Student: How does a binder grip a helical surface that is mostly acidic and basic side chains, with only a few nonpolar patches? That is the problem posed by this GYD domain-containing protein from a Planctomycetales bacterium.

The target sequence is MVRFLSLISFTDQGIRDVAKSIDRAEAFRADVESKGGKVLSQYWGIGSVDGCVTFECPDDVTAASLLLSLGKNDNVRTSSTRIFTAEEFAAAVKTT

The starting design, a 69-residue minibinder, is SAEERERQSLIRQSKAVINAARPFQTEEEKERQRESVSRMDVPEAERYLKSRRQYLKNMLAQQAAEEAQ

In silico complex, binder last:
Amino acid sequence: MVRFLSLISFTDQGIRDVAKSIDRAEAFRADVESKGGKVLSQYWGIGSVDGCVTFECPDDVTAASLLLSLGKNDNVRTSSTRIFTAEEFAAAVKTT
Amino acid sequence: SAEERERQSLIRQSKAVINAARPFQTEEEKERQRESVSRMDVPEAERYLKSRRQYLKNMLAQQAAEEAQ
Repeated sequence: MVRFLSLISFTDQGIRDVAKSIDRAEAFRADVESKGGKVLSQYWGIGSVDGCVTFECPDDVTAASLLLSLGKNDNVRTSSTRIFTAEEFAAAVKTT
Repeated sequence: SAEERERQSLIRQSKAVINAARPFQTEEEKERQRESVSRMDVPEAERYLKSRRQYLKNMLAQQAAEEAQ
């Protein structure tokens, strides 16, 4: 499983119909779950970002597909980073 | 209209799939999903239905594999 933190910014279209934002998040959760993943957290921000989501899925191509599908609708843009648990990070450090 | 009839059909089918996921999701999760799909337009509802069908298929396959062990 791979895990990502995605920071979310609304496009002009996305903010004009911001009332749909919660339903768009449900659609993203459905897409993640359909591909063997799980949404771990979902928050909306007021300030420098408009939201954030953490999710996991089977592999990096699946993660790319999920994020591309999300972006195709032209309601959000994402800035995503691969994230690790303490256990995963400790394992990575062990072989440095 | 033809579009509204299609939308209502997709909503009904989505709710049936959500209801069938009873052993894999809480009642609160299912209610939220039913409410959300009721607000979706045709393209969104169609993608949503496809996703929920795939999720149910995956969970049923996982359950069957676990029971066979």

Tutor: Charged groups give up water when buried, so they generally need partners in return. All structures and binding effects here are computed rather than measured, and may be mistaken.

At the start, the binder's second helix brings S36 and R39 to target D23, with R32 near the like-charged target R29. On its third helix, Y48 hydrogen-bonds to target E26 and covers A27 and A30, while R52 forms a salt bridge with target E33. Binder S51, Q54, Y55 and N58 extend the interface over target A30, E33 and S34.

Student: With that as the baseline, how would you classify Q25E?

Tutor: As strongly affinity-reducing, by prediction. Binder Q25 sits in a loop and just grazes target E33, and the mutant has no reliably modelled placement. Swapping an amide for a carboxylate probably sets up repulsion between the two acids.

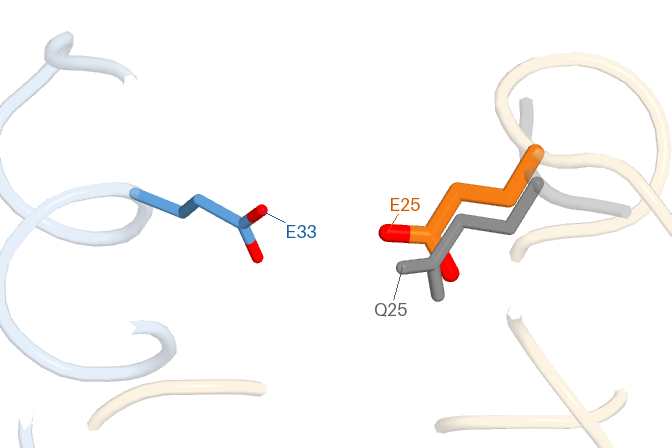
Q25E is shown near target E33, with the old side chain gray, the new one orange and target residues blue. Dashes in these pictures mark polar contacts in a single prediction; the description keeps to bonds found in a majority of the models.

Student: Should E6R go into the affinity-maturation round?

Tutor: Yes, it is predicted to boost binding, and it becomes the baseline. Position 6 is on the binder's first helix, where neither side chain keeps hold of the target. A more positive binder might suit this acid-rich site, but the contacts don't explain the gain.

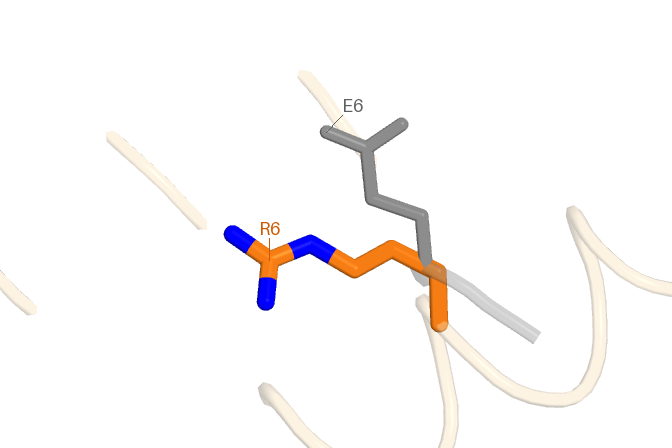
E6R is shown with no target residue near enough to draw.

Student: In what direction, if any, would R39H/E44R move binding?

Tutor: Sharply downward in the prediction, so both edits are dropped. Binder R39 lies against target D23 and forms a salt bridge with it, while E44, on the third helix, brushes target R24. The mutant yields no dependable arrangement. Histidine is shorter and usually uncharged, and the new arginine could repel R24, but either edit might be responsible.

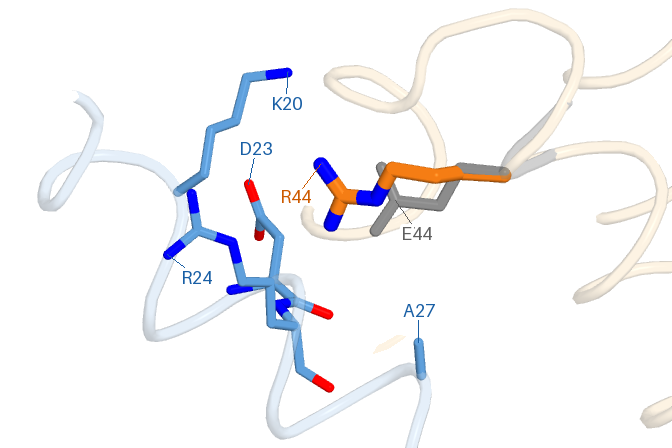
E44R, overlaid on the earlier design's pose, is shown with target K20, D23, R24 and A27.

Student: Where does Q33Y fall: enhancing, reducing or neutral?

Tutor: It is predicted to reduce affinity greatly. Binder Q33, on the second helix, has only a glancing contact with target E26, and with tyrosine the complex cannot be modelled with confidence. A bulky ring may fit poorly beside this charged patch, though so faint a contact explains little.

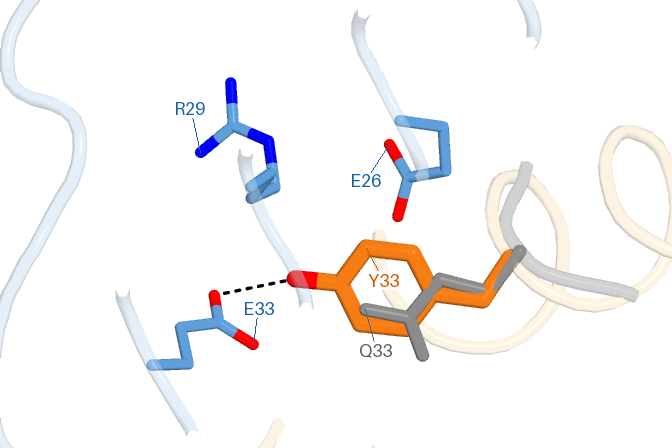
Q33Y is shown with target E26, R29 and E33.

Student: Is E44L worth including in the maturation round?

Tutor: Yes, the predicted gain is large, and this mutant is the new baseline. Where glutamate only skimmed target R24, leucine nestles against D23, R24 and A27. Elsewhere, binder M40 comes to rest against target D23 and E26, and binder Q25 gains a hydrogen bond to target E33. Leucine probably covers the alanine and the carbon stems of the charged residues without burying a charge of its own.

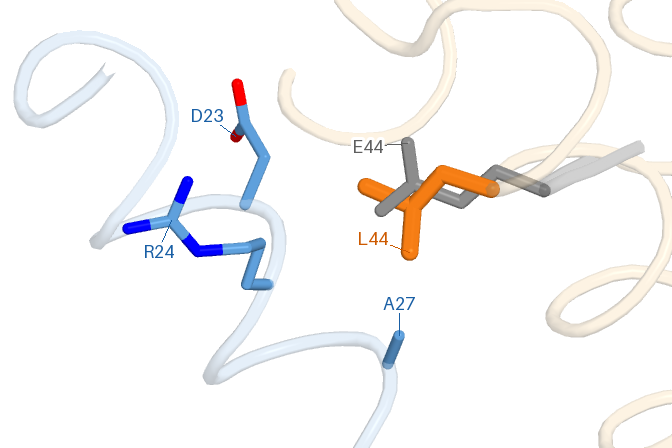
E44L is shown with target D23, R24 and A27.

Student: Which way would E46R shift binding?

Tutor: Predicted binding stays put, as does the baseline. Position 46 is on the binder's third helix, but neither side chain engages the target consistently. A salt bridge that binder R52 makes with target E26 in the baseline disappears, at no evident cost.

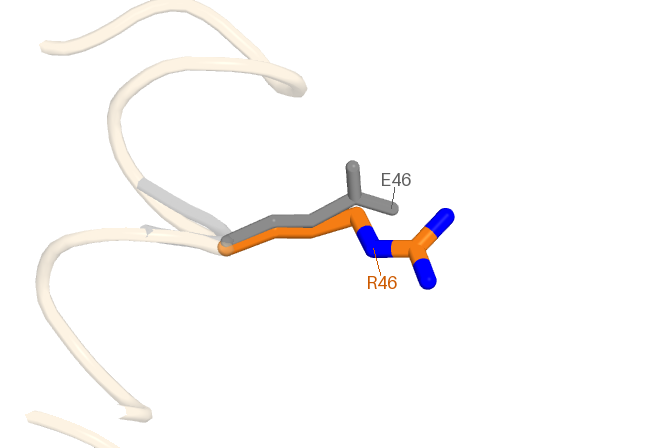
E46R is shown with no target residue in drawing range.

Student: How would you classify Q13R/K30L?

Tutor: As affinity-enhancing in the model, so both edits join the baseline. Binder position 13 is on the first helix and 30 on the second, and neither has a lasting target contact before or after. The interface offers no explanation, and the credit cannot be split between them.

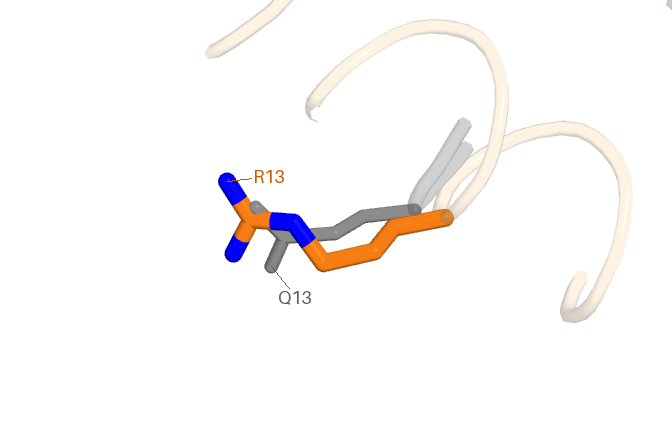
Q13R is shown with no target residue close by.

Student: Should L44W go forward?

Tutor: No, it is expected to undermine binding severely, so leucine stays. Tryptophan still meets target R24 and A27, but gives up D23 and reaches N73 instead. Binder R32 also loses its packing against target R29. I infer that this patch suits a moderately sized nonpolar side chain, and that the large ring disturbs the fit.

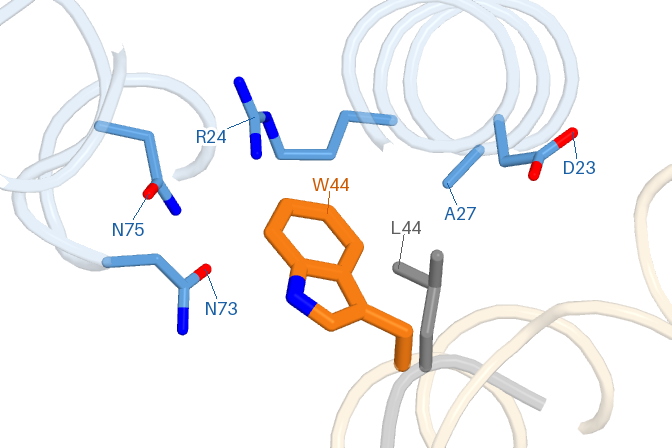
L44W is shown with target D23, R24, A27, N73 and N75.

Student: In what direction would R39M take binding?

Tutor: Steeply downward, according to the prediction, so arginine is kept. Methionine is long and flexible too, but it cannot form the salt bridge and hardly reaches target D23. That suggests the positive charge matters at binder position 39. It also fits the R39H/E44R result, without clearing E44R of a share in that loss.

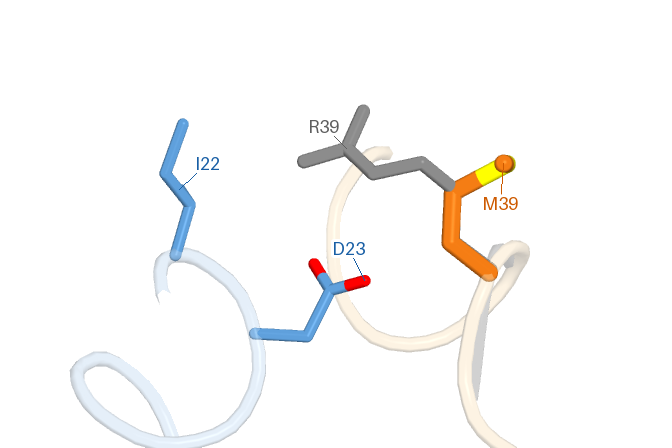
R39M is shown with target I22 and D23.

Student: What class does R52E belong in?

Tutor: Affinity-reducing, by a wide predicted margin. Binder R52 lies over target A30 and pairs with E33, whereas the mutant settles into no trustworthy pose. Reversing the charge probably turns attraction into repulsion, near the same target acid implicated with Q25E.

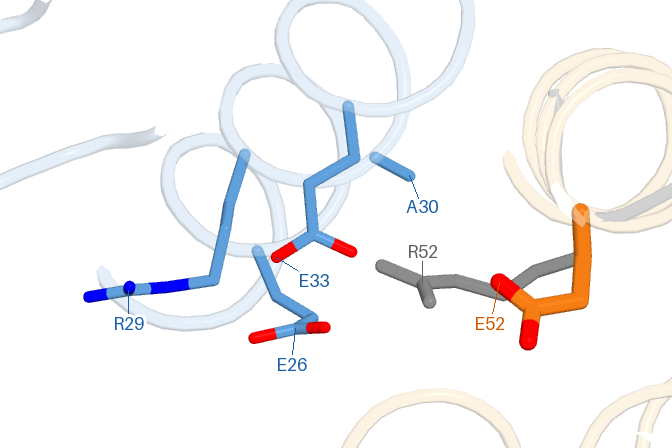
R52E, overlaid on the earlier design's pose, is shown with target E26, R29, A30 and E33.

Student: Does R32Q/R47Q belong in the maturation round?

Tutor: It is optional, since predicted binding is about the same, and the baseline stands. Binder R32 now forms a salt bridge with target E26 but also presses against the positive R29. Glutamine keeps just a hydrogen bond to E26, so the lost attraction and relieved repulsion may cancel. On the binder's third helix, R47 grazes target N73, and Q47 brushes both A27 and N73.

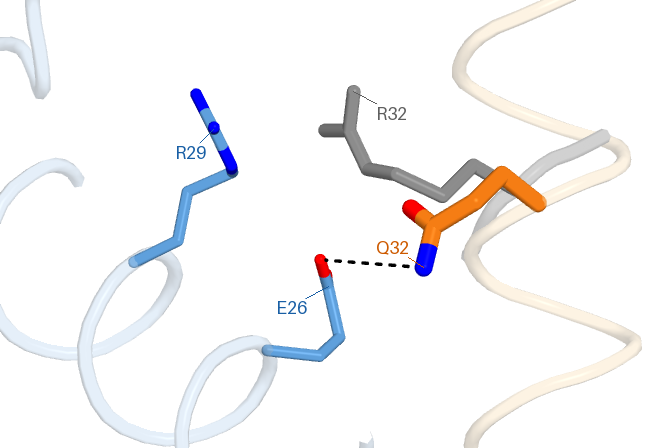
R32Q is shown with target E26 and R29.

Student: Would A16R move binding up or down?

Tutor: Neither, as modelled, and it is not adopted. This position on the binder's first helix stays clear of the target with either residue. Binder Y48 loses its packing with target E26 and A27, and binder R52 with target A30, without an apparent penalty. Added positive charge is evidently no guarantee of a predicted gain.

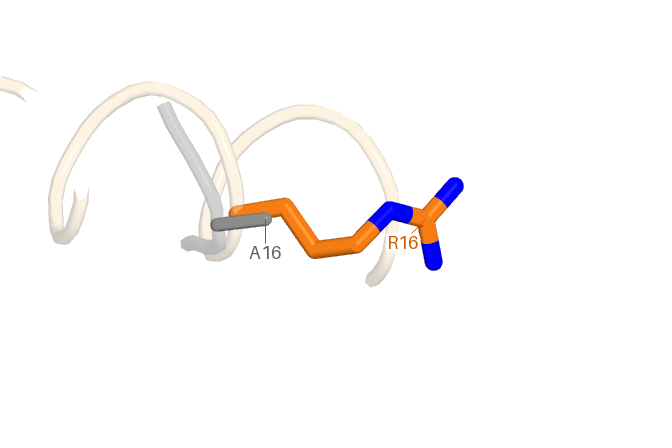
A16R is shown with no target residue near enough to appear.

Student: How do you classify Y48F/Y55F?

Tutor: As neutral in the prediction, so the tyrosines remain. Binder F48 keeps the contact with target A30, but loses the hydrogen bond to E26 and the packing with E26 and A27. Binder F55 rests against target E33 as tyrosine does. Both hydroxyls seem dispensable, though this says nothing about removing the rings.

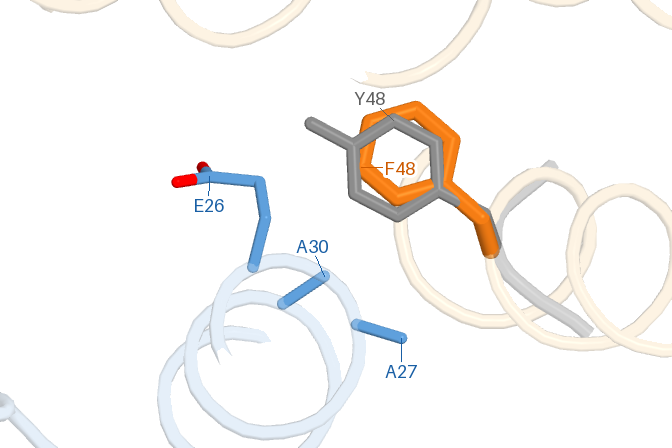
Y48F is shown with target E26, A27 and A30.

Student: Should R32I be taken into the round?

Tutor: It is optional; modelled binding seems unaffected, and R32 stays. Isoleucine only skims target E26, giving up both the salt bridge and the closeness to target R29. As with glutamine, a favorable and an unfavorable interaction go together, which may be why this binder position is so tolerant.

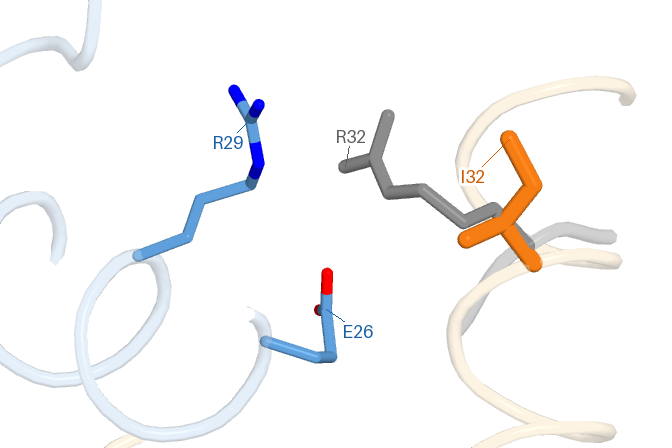
R32I is shown with target E26 and R29.

Student: In what direction would R52Y/N58Q push binding?

Tutor: Far downward, the prediction says, and neither edit is kept. Binder Y52 loses arginine's hold on target A30 and E33, while Q58 preserves asparagine's hydrogen bond to the backbone of target S34. Binder Q25 also loses its hydrogen bond to target E33, and binder R32 pulls away from target E26 and R29. Given R52E, losing the arginine is the likelier cause, but N58Q is not tested alone.

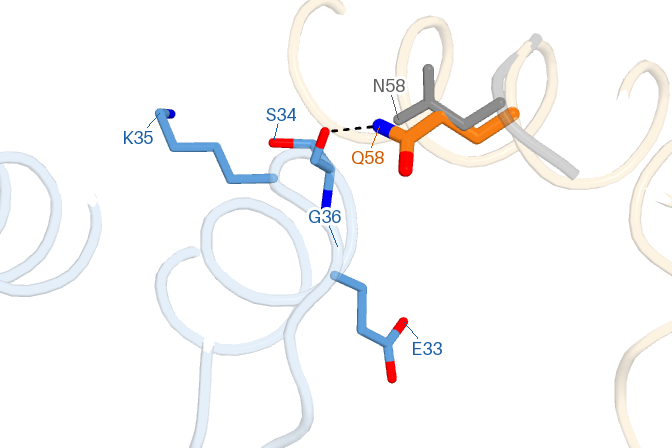
N58Q is shown with target E33, S34, K35 and G36.

Student: Is E46R/E66R enhancing, reducing or neutral?

Tutor: Predicted to be neutral, leaving the baseline as it is. Both positions are on the binder's third helix, without persistent target contacts in either form. As with A16R, binder Y48 loses packing with target E26 and A27, and binder R52 with target A30. These charge reversals do not reproduce the predicted benefit of E6R.

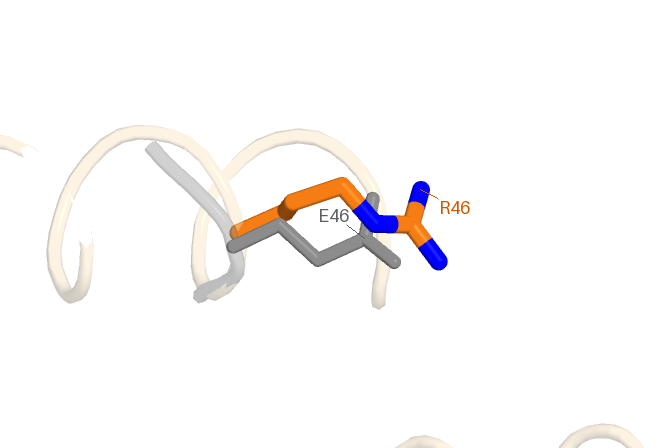
E46R is shown with no target residue within drawing distance.

Student: Which design comes out best overall?

Tutor: The one carrying E6R/Q13R/K30L/E44L, which has a confidently modelled interface and is predicted to bind far better than the start.

Its sequence is SAEERRRQSLIRRSKAVINAARPFQTEEELERQRESVSRMDVPLAERYLKSRRQYLKNMLAQQAAEEAQ

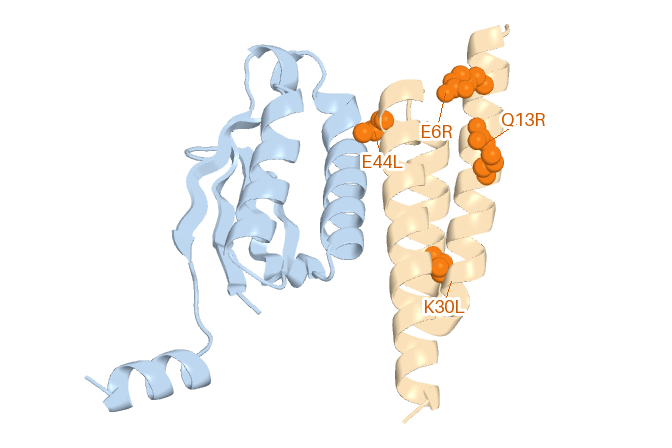
The whole final complex is shown with the target pale blue, the binder pale orange and side chains that differ from the start as orange spheres.

Student: So what does this target want from a binder?

Tutor: The predictions favor positive side chains facing its acids, with binder R39 at target D23 and binder R52 at target E33. They also favor a medium-sized nonpolar residue, leucine, at binder position 44, covering target D23, R24 and A27.

Around these, the binder's rings at 48 and 55 meet target A30 and E33, with or without hydroxyls. Binder Q25, S36 and N58 supply hydrogen bonds, M40 adds packing, and D41 pairs with target K20, though their individual worth is mostly untested. Binder position 32 accepts charged, polar or nonpolar residues. E6R and the Q13R/K30L pair are favored for reasons the contacts don't reveal.

The predictions argue against acids at binder positions 25 and 52, near target E33, against large rings at 33 and 44, and against giving up the arginine at 39 or 52.